# Mutating a minibinder against [ribosomal protein bS18]-alanine N-acetyltransferase

The target is [ribosomal protein bS18]-alanine N-acetyltransferase from Betaproteobacteria.

Target sequence: MILRPVAYNELPELASLDARANRSPWSLFSYQQSASQPQHQIIGAYDEGGELLGACVFSQVLDEGEILQLCIRYEKQRNGYAYQLLEQICNDLREQQVNQIFLEVMVGNLAAINLYHKIGFNVISTRKNYYNVNGKYIDALVMAKQL

Starting binder sequence: MISDEEFREQASAILNRAAEAIEEAQEVYEELKASGKASEEQIAAVKALLYELRLNARDLRRLFQDYL

Folding the sequences together gives this model.
Amino acid sequence: MILRPVAYNELPELASLDARANRSPWSLFSYQQSASQPQHQIIGAYDEGGELLGACVFSQVLDEGEILQLCIRYEKQRNGYAYQLLEQICNDLREQQVNQIFLEVMVGNLAAINLYHKIGFNVISTRKNYYNVNGKYIDALVMAKQL
Amino acid sequence: MISDEEFREQASAILNRAAEAIEEAQEVYEELKASGKASEEQIAAVKALLYELRLNARDLRRLFQDYL
């Protein structure tokens, strides 16, 4: 697995991958808007043949980081790629003097919550009715990891 | 009435302005630290405002995603 920035012209493929991979996917517009943000990075995971396996969008402001989106190609899930990608991003952020990383996740997204616990994130608060999924409001867990 | 396209343009413009403000505030923060003229209390206050700007930008992005 090779990690590198996702090029702007790869964002349509990333958005299509995300739409199949996640219940709350990012649109192409969201990826393009994020790519224009100086605090954001979009890091992709690629196989030996150069195929995009997934990506993570994250941000940094001073010594705090935030995971904004994570997706792995549906057919490649449950192979440890998300864990490896997040672990490397956390290591890179630590090297950049980041001492804490945050994220938000839907209460019912048990697979993601379990992954984040494995990496060392812990729940620190709850945001009521934070997500709107087809008119239904869902709570978010706020999770944090100390670096 | 605002079209979907106009909404996306305005949402993007708002997020871009927030990002620029955060970049500028980070530069000011680093200058204050390097100058030695600001107290530890003043430096902590600027840092707290920077974190609030980041949280506001995150919340706006989340809100805009619900409508885009």
């Amino acid at each position: 697995m090779i990690l590198r920035p996702v090029a702007y012209n790869e964002l349509p493929e990333l958005a299509s991958l995300d739409a199949r991979a996640n219940r709350s996917p990012w649109s192409l517009f969201s990826y393009q808007q994020s790519a224009s943000q100086p605090q954001h990075q979009i890091i992709g995971a690629y196989d030996e043949g150069g195929e995009l396996l997934g990506a993570c969008v994250f941000s940094q402001v001073l010594d705090e980081g935030e995971i904004l989106q994570l997706c792995i190609r549906y057919e490649k899930q449950r192979n440890g790629y998300a864990y490896q990608l997040l672990e490397q991003i956390c290591n890179d952020l630590r090297e950049q003097q980041v001492n804490q990383i945050f994220l938000e996740v839907m209460v019912g997204n048990l697979a993601a919550i379990n992954l984040y616990h494995k990496i060392g994130f812990n729940v620190i608060s709850t945001r009521k009715n934070y997500y709107n999924v087809n008119g239904k409001y869902i709570d978010a867990l706020v999770m944090a990891k100390q670096l | 009435m605002i079209s979907d396209e106009e909404f996306r343009e305005q949402a993007s413009a708002i997020l871009n302005r927030a990002a620029e403000a955060i970049e500028e505030a980070q530069e000011v923060y680093e200058e204050l630290k390097a100058s030695g003229k600001a107290s530890e209390e003043q430096i902590a206050a600027v840092k707290a405002l920077l974190y609030e700007l980041r949280l506001n930008a995150r919340d706006l992005r989340r809100l805009f995603q619900d409508y885009l």

All structures and binding changes described here are computational predictions, unconfirmed by measurement.

## Trial 1

With Q26M in binder helix 1 and Q65D in helix 2, predicted binding is stronger than for the starting design. Met26 gives up glutamine's hydrogen bond to the backbone of target Leu62 and lies against target Val61 and Leu62, a hydrophobic patch suited to methionine. Gln65 rested on target Trp26; Asp65 instead hydrogen-bonds to target Ser27, including its backbone, and Ser30. Binder Arg61 also gains a bond to that Ser30. Either mutation could be responsible, and both enter the baseline.

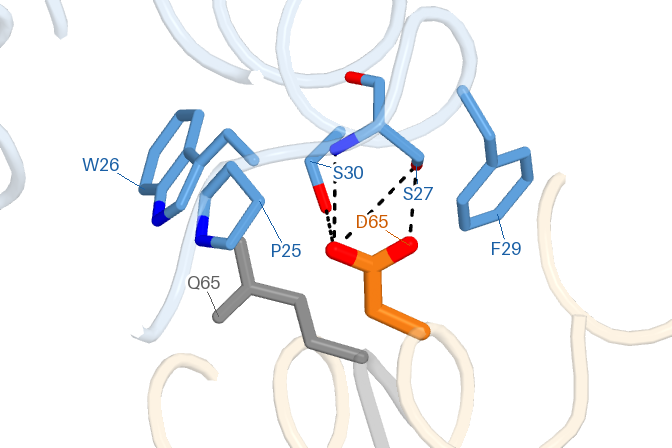
Q65D near target Ser27 and Ser30, with the old side chain gray, the new one orange and target residues blue. Dashes in these pictures mark polar contacts in a single prediction; some don't hold up in repeat predictions, and the text doesn't count them.

## Trial 2

E23M in helix 1 plus R54M in helix 2 is computed to be strongly unfavorable. The methionines retain contact with target Pro38 and Val61, respectively, but cannot replace Glu23's hydrogen bond to target Gln39 or Arg54's salt bridges with target Glu64 and Glu66. Binder Ala19 and Ile22 also lose hold of Gln39. The missing polar interactions probably explain the drop, and the baseline stays.

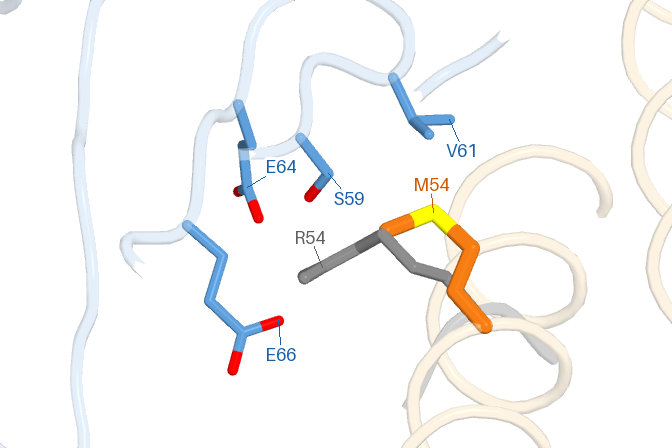
R54M beside target Val61, Glu64 and Glu66.

## Trial 3

Predicted binding is much weaker with M26H and Y51S. His26 still meets target Leu62 but leaves Val61. In helix 2, Tyr51 covered target Val61, Leu62 and Glu64 and hydrogen-bonded to Asp63, whereas Ser51 only grazes Glu64. Both mutations put polar groups by the hydrophobic patch, a possible cause, though their shares are unknown. Neither is kept.

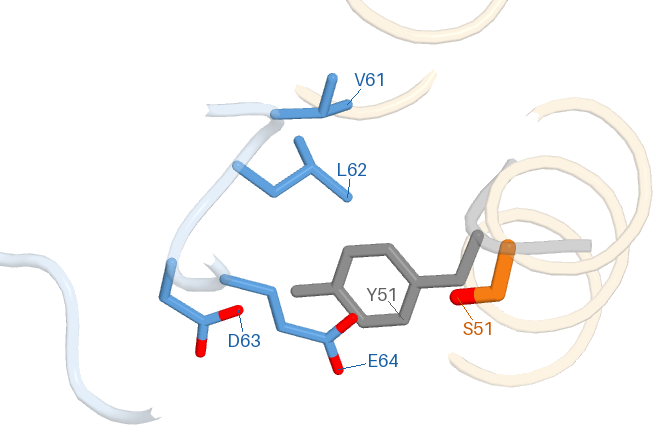
Y51S beside target Val61, Leu62, Asp63 and Glu64.

## Trial 4

Combining E23Y, K47R and D65T makes predicted binding far weaker. Tyr23 hardly reaches target Gln39, to which Glu23 was hydrogen-bonded. In helix 2, Arg47 lies on target Leu62 without Lys47's salt bridge to Asp63. Thr65 touches target Phe29 and Ser30 but lacks aspartate's bonds to the serines. Polar pairings seem to be traded for less useful surface contact, and the baseline is unchanged.

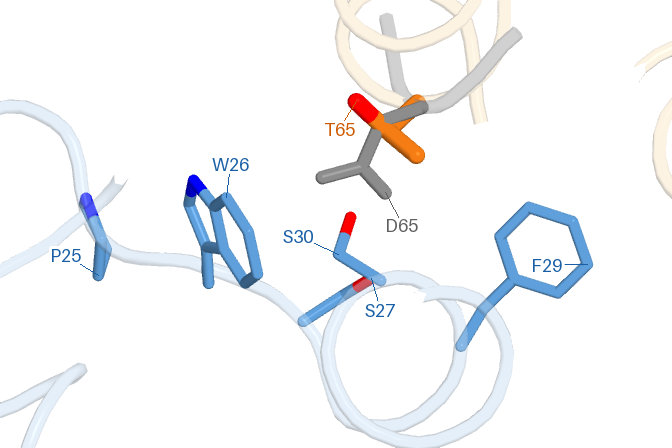
D65T near target Ser27, Phe29 and Ser30.

## Trial 5

The helix 2 set K47H, Y51N and R54N is computed to be unfavorable. His47 hydrogen-bonds to target Asp63 and Asn51 to target Glu64, while Asn54 stays against target Val61. However, the salt bridges from Lys47 and Arg54 disappear, along with tyrosine's broad contact. Neutral hydrogen bonds may be poor substitutes for positive charge on this acidic stretch. The set is dropped.

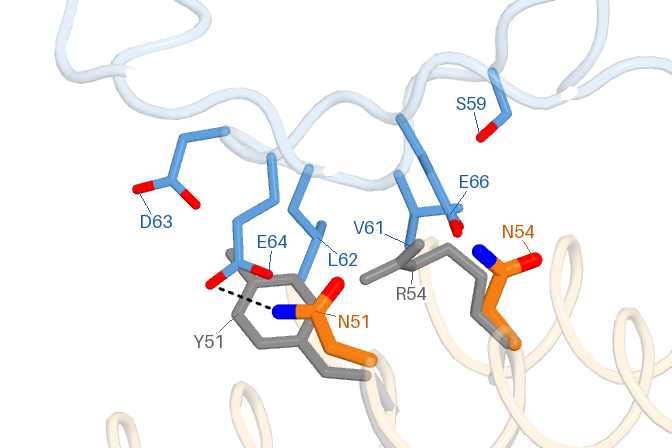
R54N and Y51N along target Val61, Leu62, Asp63, Glu64 and Glu66.

## Trial 6

R8E in helix 1, with D59S and D66N in helix 2, gives weaker predicted binding. Glu8 rests on target Phe29 as arginine did. Ser59 loses aspartate's salt bridge with target Arg127 and hydrogen bond to Tyr130. Asn66 bonds to the backbone of target Tyr130 and Asn132, where Asp66 made only glancing contact, but binder Arg61 leaves target Ser30. The losses apparently outweigh the gains, so the baseline stands.

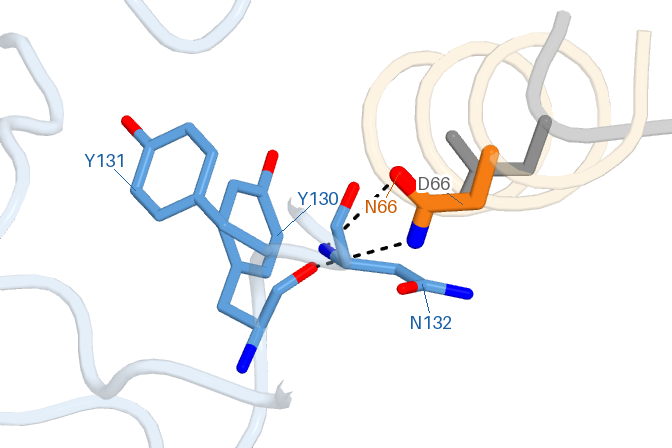
D66N near target Tyr130, Tyr131 and Asn132.

## Trial 7

L15E in helix 1 and L50Y in helix 2 are together computed to be highly unfavorable. No reliable bound arrangement emerges, so the new contacts are unknown. Leu15 sat against target Phe29 and Gln33, and Leu50 against target Val61 and Leu62. A charge beside the aromatic ring or extra bulk at the hydrophobic patch could be to blame. Both mutations are discarded.

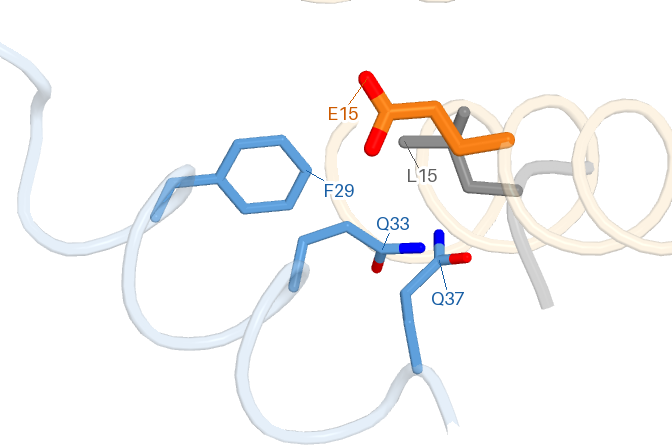
L15E with target Phe29, Gln33 and Gln37.

## Trial 8

With R17A, A19H and L50T, predicted binding is much stronger. Position 17 in helix 1 has no lasting target contact before or after. Nearby, His19 keeps alanine's contact with target Gln37 and backbone hydrogen bond to Gln39, then adds another bond to Gln39 and contact with His40. Thr50 keeps target Leu62 but loses Val61. Histidine's longer, polar side chain is the most visible explanation, although it is not tested alone. All three mutations join the baseline.

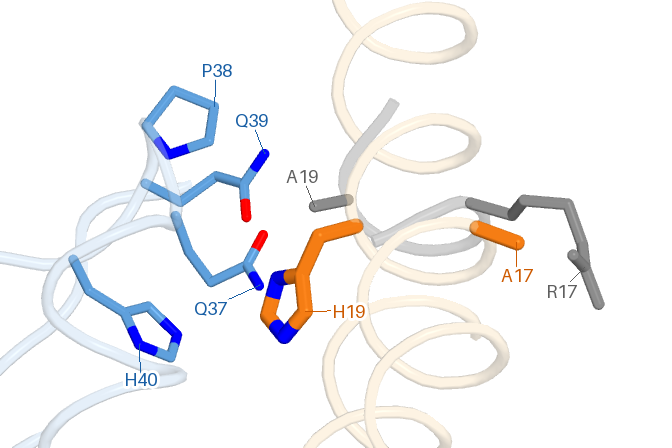
A19H and R17A, shown with target Gln37, Pro38, Gln39 and His40.

## Trial 9

Predicted binding becomes far weaker on introducing H19L, R58V and R62V. The complex is too uncertain to assign new contacts. Leucine cannot make His19's side-chain hydrogen bond. In helix 2, the valines remove Arg58, which paired with target Glu66 and Glu104, and Arg62, which bonded to the backbone of target Tyr130. Stripping these polar groups plausibly undermines recognition, and the baseline is retained.

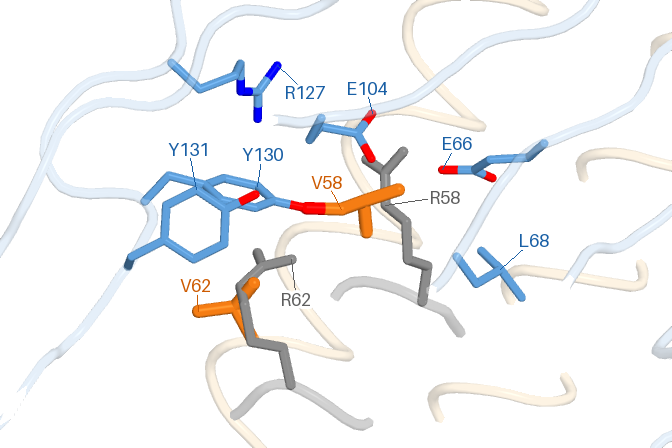
R58V and R62V with target Glu66, Glu104, Arg127 and Tyr130.

## Trial 10

Y51F, R61Q and R62K, all in helix 2, leave predicted binding about the same. Phe51 preserves the ring's contacts with target Val61, Leu62 and Glu64 but loses the hydrogen bond to Asp63. Gln61 leaves target Trp26 and bonds to Ser34 and the Ser30 backbone. Lys62 reproduces arginine's contacts with target Tyr130. These look like even exchanges, and none is adopted.

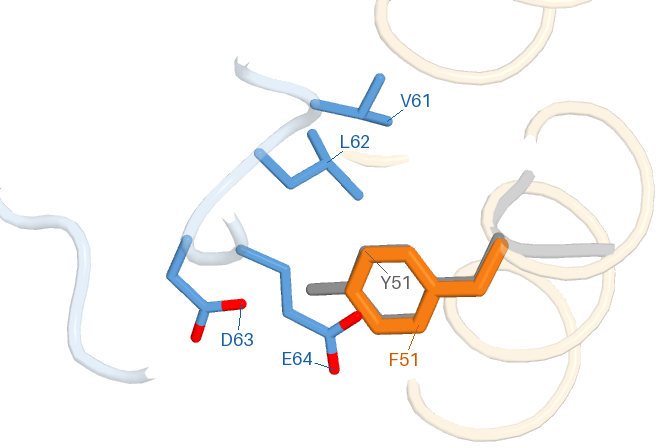
Y51F against target Val61, Leu62, Asp63 and Glu64.

## Trial 11

E9R alongside Y51F and R61Q is computed to be roughly neutral. Neither glutamate nor arginine at position 9 in helix 1 engages the target steadily. Phe51 keeps the ring contacts, and Gln61 again bonds to the backbone of target Ser30. This second result suggests that Tyr51's hydroxyl is dispensable. The baseline stays.

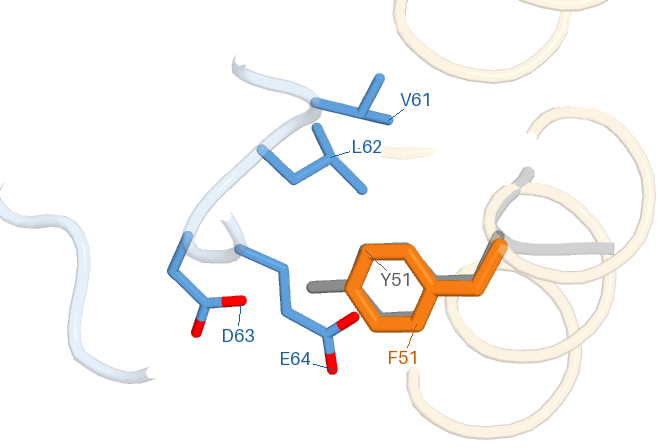
Y51F near target Val61, Leu62 and Glu64.

## Trial 12

Predicted binding is essentially unchanged by A13Q with R61Q. Position 13 in helix 1 makes no persistent target contact with either side chain. Gln61 bonds to target Ser34 and the Ser30 backbone, so a neutral hydrogen-bonding residue appears to serve as well as arginine here. The pair is not carried forward.

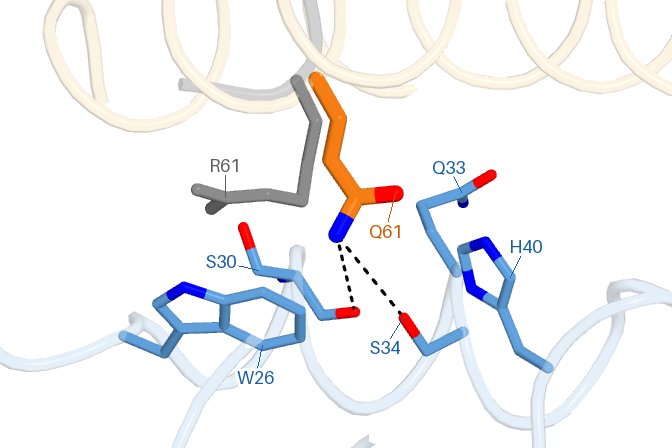
R61Q near target Trp26, Ser30 and Ser34.

## Trial 13

The helix 1 pair A11S and L15N is computed to be very unfavorable. Ser11 touches target Phe29 as alanine did. Asn15 hydrogen-bonds to target Gln33 but abandons Phe29. In helix 2, Arg61 loses target Ser30 and Asp65 loses its bond to the backbone of target Ser27. Leucine's fit against the ring may help seat both helices. The baseline is kept.

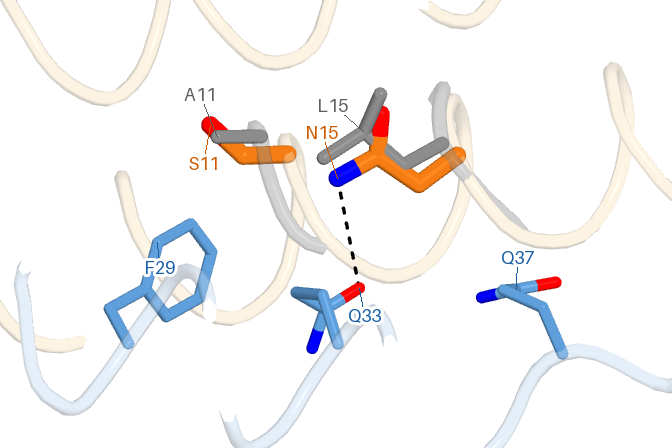
L15N and A11S beside target Phe29, Gln33 and Gln37.

## Trial 14

K47H, R54V and D59I yield much weaker predicted binding. His47 replaces the salt bridge to target Asp63 with a hydrogen bond. Val54 touches target Val61 but cannot pair with Glu64 or Glu66, and Ile59 has no stable contact where aspartate paired with target Arg127. Lost charge complementarity along helix 2 is the likely cause, and all three mutations are set aside.

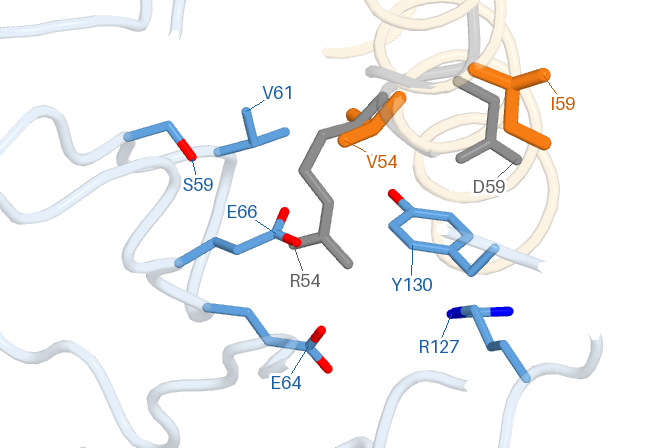
R54V and D59I with target Val61, Glu64, Glu66 and Arg127.

## Trial 15

Predicted binding is weaker for R54A, R58F and R62K. Ala54 and Phe58 retain contact with target Val61 and Leu68, respectively, but the salt bridges to target Glu64, Glu66 and Glu104 vanish. Lys62 keeps the bond to target Tyr130 and was tolerated in trial 10, which points to the other two mutations. Removing Arg58's positive charge from beside target Arg127 seems not to compensate. The baseline holds.

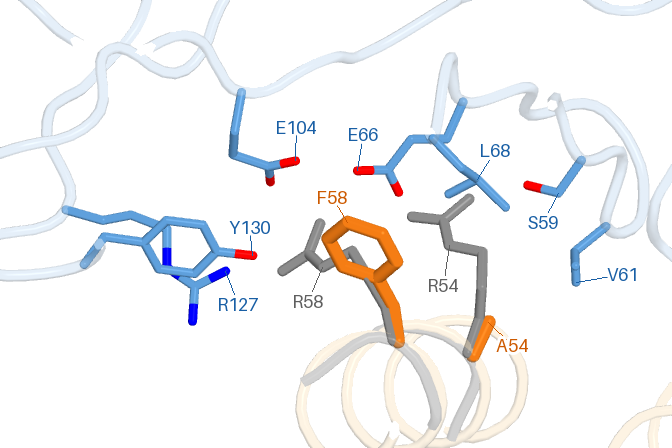
R58F and R54A near target Val61, Glu66, Leu68, Glu104 and Arg127.

## Trial 16

L15M with K47E is computed to be severely unfavorable. The binder has no dependable placement, leaving the new contacts unknown. Glu47 would put a negative charge where lysine paired with target Asp63. Methionine stays hydrophobic but may lack leucine's fit against target Phe29. The effects cannot be separated, and neither mutation is kept.

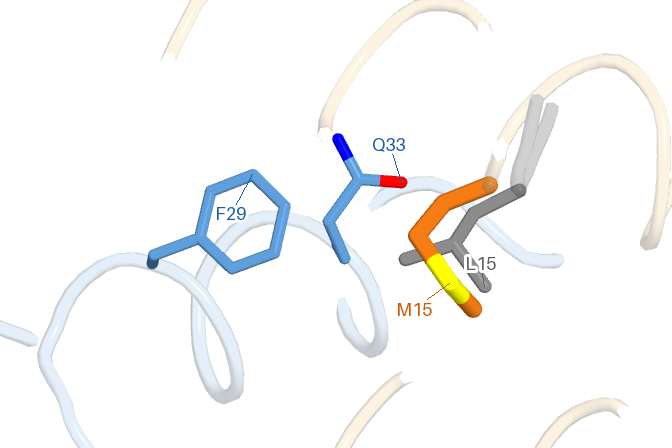
L15M with target Phe29 and Gln33.

## Trial 17

Y51V, together with L68V at the binder's C-terminal end, has little effect on predicted binding. Val68 touches target Phe29 as leucine did. Val51 loses nearly all of tyrosine's contacts and only skims target Glu64, while binder Lys47 gains contact with target Leu62. The lost contacts do not explain this tolerance. It suggests that the ring is optional, and that the drops in trials 3 and 5 owe more to accompanying mutations or to polarity at position 51. The baseline remains.

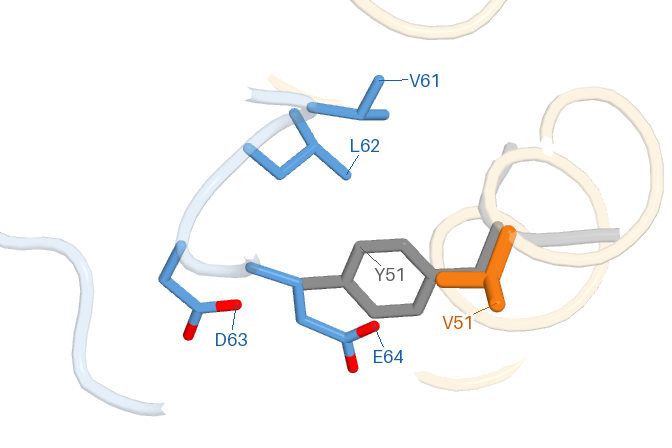
Y51V beside target Val61, Leu62, Asp63 and Glu64.

## The final design

The best design is the baseline from trial 8, carrying R17A, A19H, Q26M, L50T and Q65D. Its predicted binding is much stronger than that of the starting design, and its interface is modelled with confidence.

Final binder sequence: MISDEEFREQASAILNAAHEAIEEAMEVYEELKASGKASEEQIAAVKALTYELRLNARDLRRLFDDYL

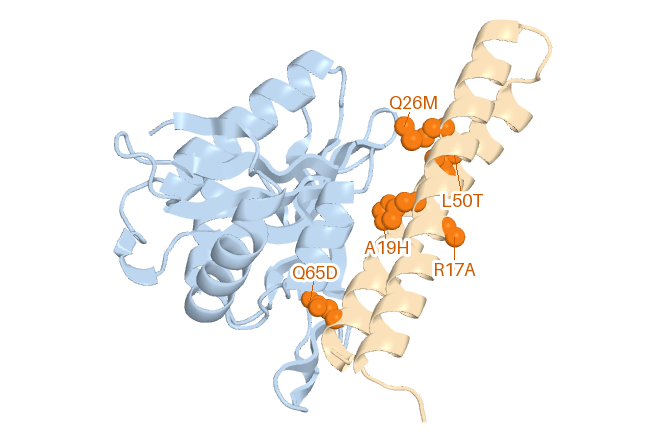
The final complex, with the target pale blue, the binder pale orange and side chains that differ from the start as orange spheres.

## What this target wants from a binder

Every trial combines mutations, so preferences at single positions are inferences. On binder helix 1, the predictions favor leucine at 15 against target Phe29, hydrogen-bonding His19 and Glu23 at target Gln39, and hydrophobic Met26 on target Val61 and Leu62.

On helix 2, they favor complementary charges: Lys47 for target Asp63, Arg54 and Arg58 for target Glu64, Glu66 and Glu104, and Asp59 for target Arg127. Asp65 suits the hydrogen-bond donors of target Ser27 and Ser30.

The predictions allow more freedom elsewhere in the binder: tyrosine, phenylalanine or valine at 51, arginine or glutamine at 61, arginine or lysine at 62, and leucine or valine at 68. They argue against neutralizing or reversing the paired charges, replacing Leu15, or trading the hydrogen bonds at 19, 23 and 65 for surface contact alone.